Interviewer: The design is a 71-residue minibinder against the YcgL domain-containing protein ACICU_01724 from Acinetobacter baumannii.

Target: MHCDIYRSSKKDEMYIYIARPNYPDETEQADPFEKVPEAVLQAFGRATFVMHLELAPTRKLARVNVLHVLDSLQTKGFFIQMPPEGLINPNAVEPEGLRGA

Starting design: SKSKQELMNEMIMDLIKNIDDDKKLDKIFKKYMKKFNKEDEKILVRMMKIAFSDEELKKLMKIFKKYAKNQ

Predicted structure:
């Protein structure tokens, strides 16, 4: 399955995969984000194109299970990749949220 | 001529196709890295981190360091 991968403006290492079912034909492509819920787009921010990939069930990816990605692309038309665990910088510097409400 | 983005994507697809042939991987890096500056290299590393497994990335990064501009 072919997809385009975009990077989030709001969170480092957050990506959205958009299904390209008509690859390589781009002349009939509507809004690439048309199947993405508005709430998801708002949380994702501006999307910067990163690359096109063809994903096969046998492809090994570092951060995501390719079978889950393919399932999401088939059923929803998109997939959200969250940042790797090591890139999430928990309150190691300033515990400002520890005071609570 | 092809944009930097198109060249990087082409390189990634070639690396995927040849991931098990170390001699071809070295030739691919030699061919494309001449065309990239330091900022391009940062983008390429991001693309490789997405496209390859951790094991594959270790191998690719060893070759990448041979051709990176910081050497």
């Amino acid at each position: 399955m072919h997809c385009d991968i975009y990077r989030s403006s709001k969170k480092d290492e957050m990506y959205i995969y958009i299904a390209r079912p008509n690859y390589p034909d781009e002349t009939e492509q509507a809004d690439p984000f048309e199947k993405v819920p508005e709430a998801v787009l708002q949380a994702f921010g501006r999307a910067t194109f990163v690359m096109h990939l063809e994903l096969a069930p046998t492809r090994k990816l570092a951060r995501v299970n390719v079978l889950h990605v393919l399932d999401s692309l088939q059923t929803k038309g998109f997939f959200i990749q969250m940042p790797p665990e090591g890139l999430i910088n928990p309150n190691a510097v300033e515990p400002e949220g520890l005071r609570g409400a | 001529s092809k944009s930097k983005q198109e060249l990087m994507n082409e390189m990634i697809m070639d690396l995927i196709k040849n991931i098990d042939d170390d001699k071809k991987l070295d030739k691919i890096f030699k061919k494309y890295m001449k065309k990239f500056n330091k900022e391009d290299e940062k983008i390429l590393v991001r693309m490789m981190k997405i496209a390859f497994s951790d094991e594959e990335l270790k191998k690719l990064m060893k070759i990448f360091k041979k051709y990176a501009k910081n050497q």

How does it sit?

Designer: Every structure and every verdict on binding here is computed, not measured. On binder helix 1, Gln5 and Asn9 hydrogen-bond to the backbone of target Val50 and His52. On helix 3, Arg46, Met47, Ile50 and Ala51 cover a strand surface made of target Arg7, Tyr15, Met51 and Leu53. Binder Ser53 and Glu56 hold a basic target loop, through a backbone hydrogen bond with Lys60 and a salt bridge with Arg59.

Interviewer: With that as the parent sequence, what about leucine in place of Gln5, valine in place of Ile12, arginine in place of Phe52 and tryptophan in place of Ser53?

Designer: This mutant is predicted to bind far worse, with no reliable placement on the target. Binder Gln5 and Ser53 both make hydrogen bonds in the parent sequence, and the new arginine would face a positive loop, but no single edit can be blamed.

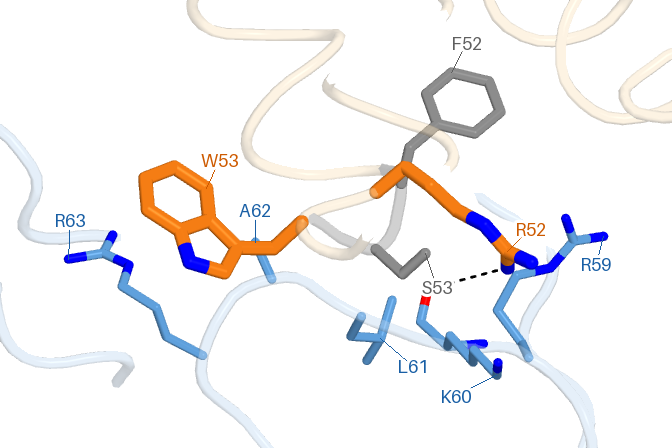
Arginine in place of Phe52 and tryptophan in place of Ser53, with old side chains gray, new ones orange and target Arg59 to Arg63 blue. Dashes in these pictures mark polar contacts in a single prediction; the text counts only contacts that most of the models share.

Interviewer: And valine in place of Ile12 with methionine in place of Arg46?

Designer: The pair is predicted to be tolerated, without gain, so it is not kept. Binder Val12 rests on target Met51, which isoleucine only grazes. Met46 still lies against target Arg7 and Tyr15, adds Val50 and removes a close pairing of positive charges. The contacts don't explain why that brings no benefit.

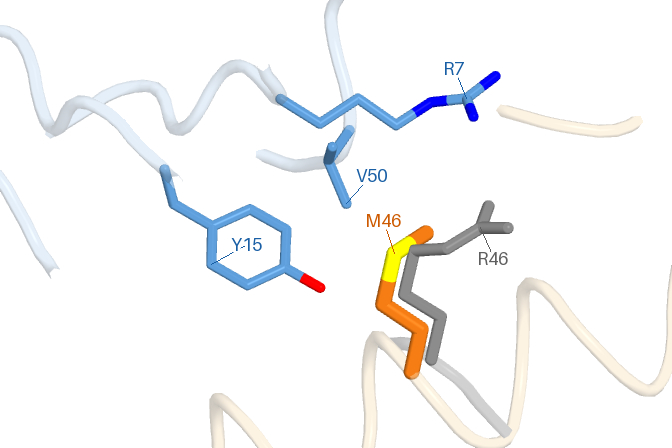
Methionine in place of Arg46, with target Arg7, Tyr15 and Val50.

Interviewer: What does tyrosine in place of Glu56, on helix 4, do?

Designer: It is predicted to be damaging. The salt bridge to target Arg59 disappears, and the ring only brushes target Lys60. New contacts between binder Ile16 and target Arg59 apparently cannot compensate.

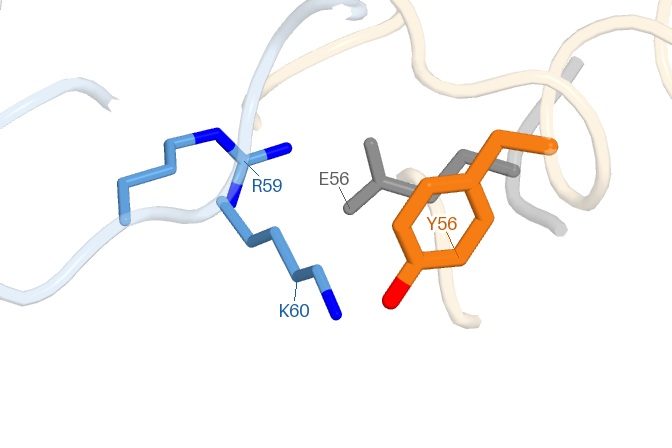
Tyrosine in place of Glu56, with target Arg59 and Lys60.

Interviewer: And tryptophan in place of Glu56?

Designer: That too is less likely to bind, by the model. The ring leans on target Ala62, and binder Asp20 pairs with target Lys60, but the bridge to target Arg59 is again lost. Both aromatic mutants suggest that charge matters more than bulk here.

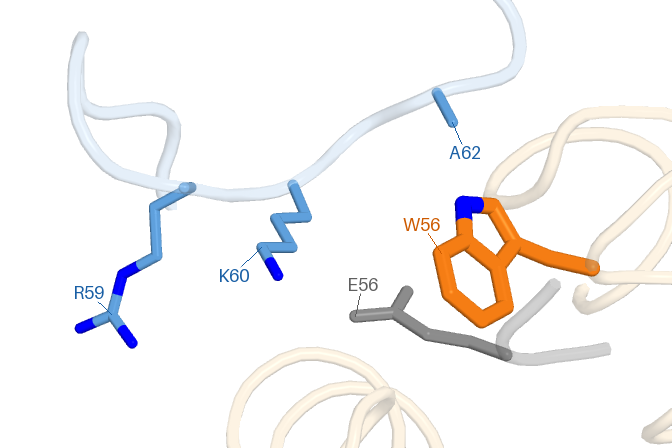
Tryptophan in place of Glu56, with target Arg59, Lys60 and Ala62.

Interviewer: How about tryptophan in place of Met47, on helix 3?

Designer: The mutant is predicted to bind worse. Tryptophan keeps the contact with target Met51 and reaches Val50, but binder Asn9 loses its packing against target Met51, as does binder Arg46 against target Arg7. The rigid ring may displace neighbours that flexible methionine accommodates.

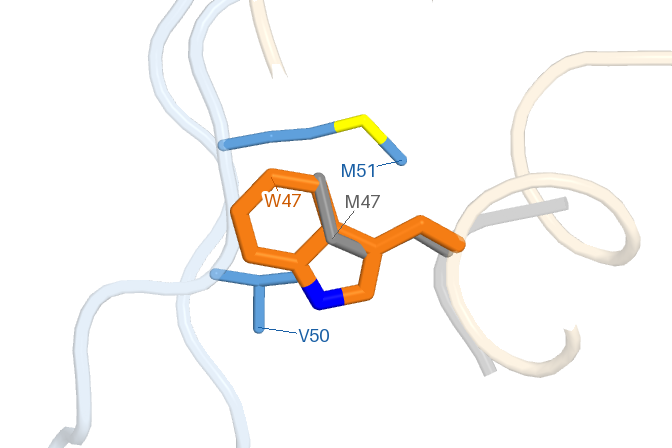
Tryptophan in place of Met47, with target Val50 and Met51.

Interviewer: Suppose tryptophan in place of Met47 comes with valine in place of Phe52, asparagine in place of Ser53 and leucine in place of Asp54?

Designer: The predicted damage is large, and no dependable complex emerges. Altering the binder's loop and the start of helix 4 may compound the tryptophan's cost.

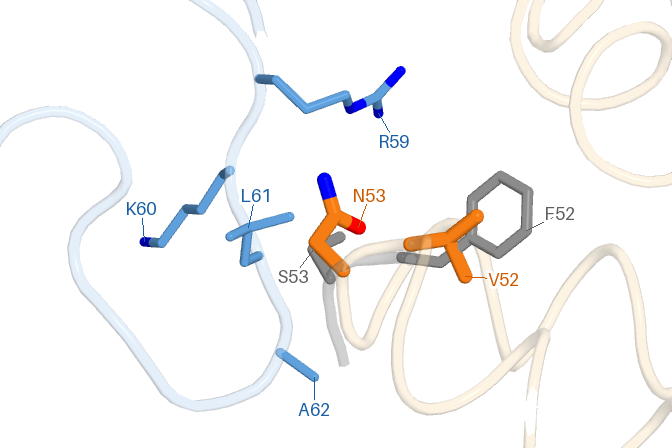
Asparagine in place of Ser53 and valine in place of Phe52, with target Arg59 to Ala62.

Interviewer: What about leucine in place of Phe52 and lysine in place of Asp54?

Designer: This mutant is predicted to bind far better and becomes the parent sequence. Both old residues merely skim the target loop. Now binder Leu52 makes a backbone-to-backbone hydrogen bond with target Ala62, and Lys54 rests against that alanine. Binder Ile12 and Ile16 also settle onto target Met51 and Arg59. The two loops probably fit more closely, though neither edit can be credited alone.

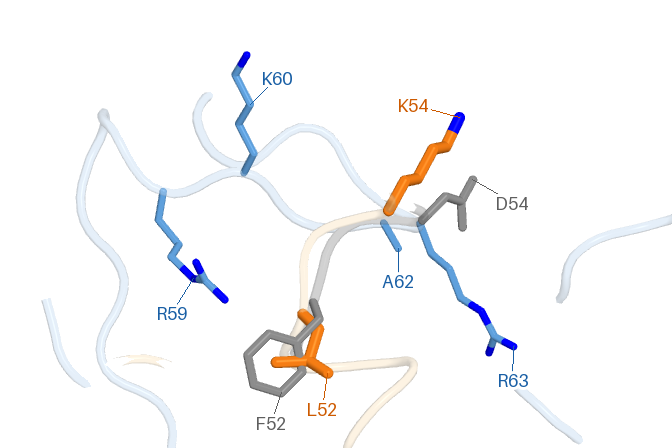
Leucine in place of Phe52 and lysine in place of Asp54, with target Arg59, Lys60, Ala62 and Arg63.

Interviewer: And glutamine in place of both Lys49 and Ala51, on helix 3?

Designer: Binding is far less likely, by the model, which finds no convincing arrangement. In the parent sequence, Lys49 lies against target Arg63 despite their like charges, while Ala51 tucks against target Met51 and Leu53 and hydrogen-bonds through its backbone to Arg59. Glutamine may be too large for the alanine's space, but either edit could be responsible.

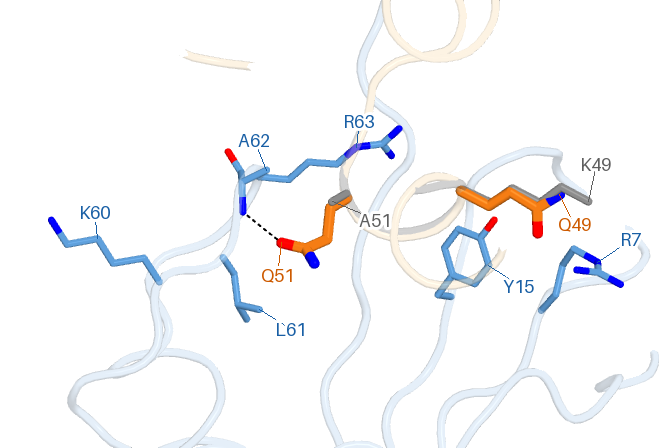
Glutamine in place of Ala51 and Lys49, with the old binder overlaid on the new pose, and target Arg7, Tyr15 and Lys60 to Arg63.

Interviewer: What comes of glutamine in place of Asn9, valine in place of Leu25, glutamate in place of Ile43 and glutamine in place of Ser53?

Designer: Predicted binding is about unchanged, so the parent sequence stays. Binder Gln9 adds packing against target His52, and Gln53 against target Arg59. Glu43 hardly reaches target Arg7, and Val25 has no lasting contact. Lost packing elsewhere, including binder Ala51 against target Leu53, may offset the gains.

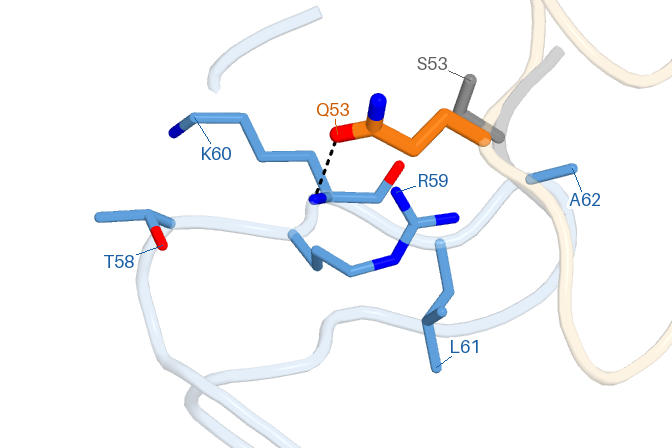
Glutamine in place of Ser53, with target Thr58 to Ala62.

Interviewer: And just glutamate in place of Ile43 with glutamine in place of Ser53?

Designer: That pair is predicted to be very damaging. Binder Glu43, on helix 3, gains a salt bridge with target Arg7. However, position 53 loses its hydrogen bond to target Lys60, and binder Ala51 loses its own to target Arg59. Those loop bonds seem to outweigh the bridge.

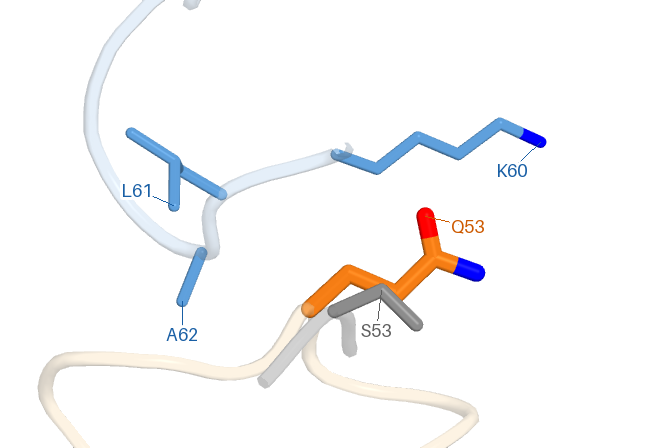
Glutamine in place of Ser53, with target Lys60, Leu61 and Ala62.

Interviewer: What if those two edits join glutamine in place of Asn9 and valine in place of Ile12?

Designer: The combination is predicted to be advantageous, and all four enter the parent sequence. Binder Glu43 bridges to target Arg7, while Gln53 lies along target Arg59 and hydrogen-bonds to the Lys60 backbone. Binder Gln9 keeps asparagine's contacts and adds packing on target His52, although Val12 lets go of target Met51. Both mutants that accommodate Glu43 and Gln53 carry Gln9, so its longer reach may help, but it is not tested alone.

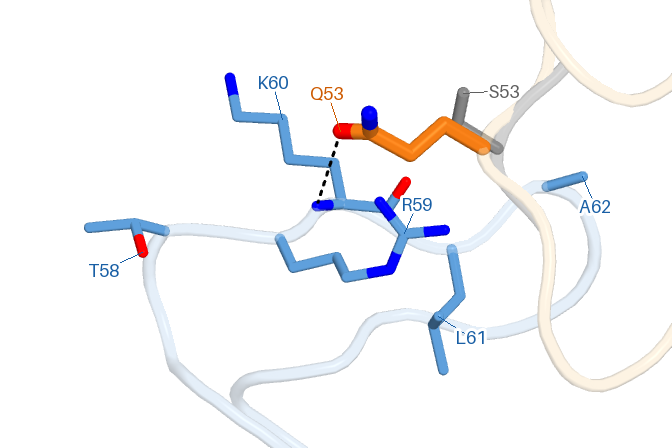
Glutamine in place of Ser53, shown with target Thr58 to Ala62.

Interviewer: How about valine in place of Met13 and aspartate in place of Glu56?

Designer: The mutant is predicted to bind much worse, and its position is uncertain. Aspartate keeps the charge but may be too short to reach target Arg59. Binder Met13 makes little contact, yet valine is a poorer helix former and could unsettle helix 1.

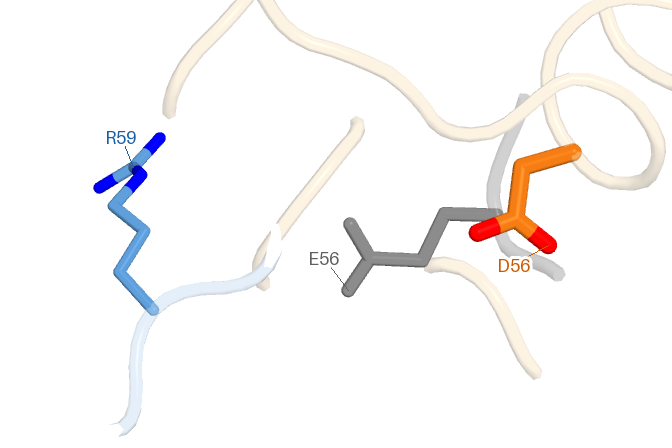
Aspartate in place of Glu56, with target Arg59.

Interviewer: And glycine in place of Leu52 with valine in place of Gln53?

Designer: By the model, this is far less likely to bind, with no trustworthy pose. These binder loop positions normally hydrogen-bond to target Ala62 and Lys60. Flexible glycine and branched valine may disfavor the backbone shape those bonds need.

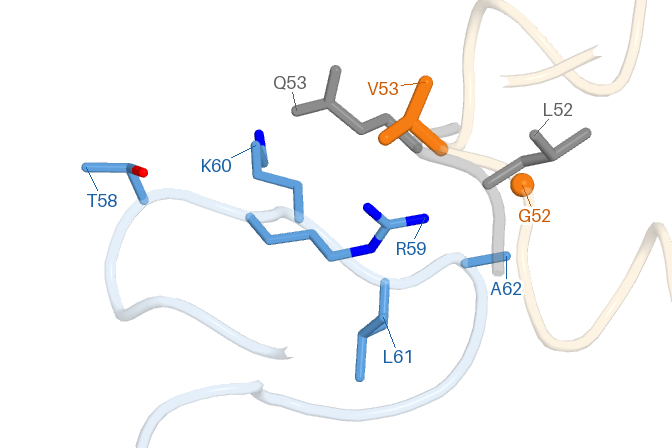
Valine in place of Gln53 and glycine in place of Leu52, with target Thr58 to Ala62.

Interviewer: What does valine in place of Leu25 do alone?

Designer: It is predicted to be slightly advantageous and is kept. Neither residue at this helix 2 position touches the target consistently, so the contacts offer no explanation.

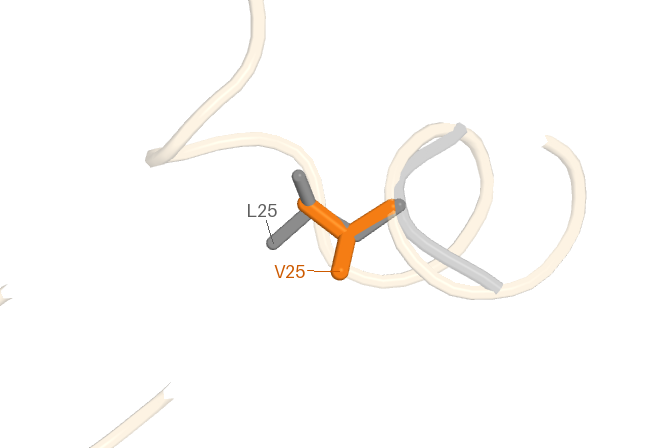
Valine in place of Leu25, with no target residue near enough to draw.

Interviewer: Which design comes out best overall?

Designer: The one carrying Gln9, Val12, Val25, Glu43, Leu52, Gln53 and Lys54. It has a confidently modelled interface and is predicted to bind far better than the start.

Final design: SKSKQELMQEMVMDLIKNIDDDKKVDKIFKKYMKKFNKEDEKELVRMMKIALQKEELKKLMKIFKKYAKNQ

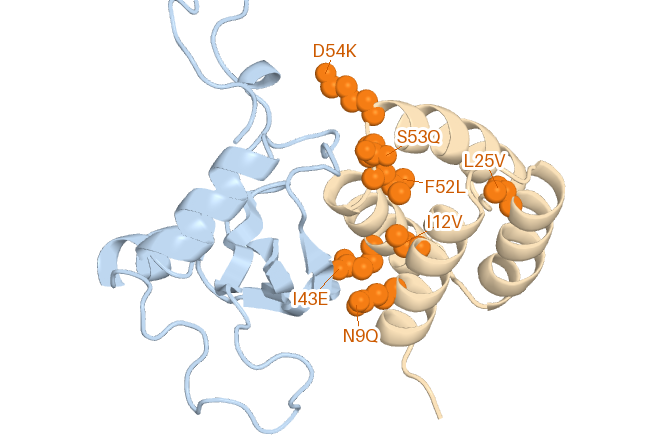
The final complex, with the target pale blue, the binder pale orange and side chains that differ from the start as orange spheres.

Interviewer: What does this target want from a binder?

Designer: Along the target's strands, the predictions favor amide side chains at binder positions 5 and 9, bonding to the backbone of target Val50 and His52. Beside them, nonpolar binder Met47, Ile50 and small Ala51 cover the patch around target Met51.

At the target's loop, they favor hydrogen bonds from binder positions 51 to 53, with Leu52 and Lys54 together giving the largest predicted gain. Binder Glu56 answers target Arg59, and Glu43 answers target Arg7, although the Glu43 and Gln53 pair is favored only alongside other edits.

They disfavor tryptophan at binder position 47 and aromatics at 56. On less direct evidence from combined edits, they also argue against shortening Glu56, enlarging Ala51 or putting glycine or arginine at 52.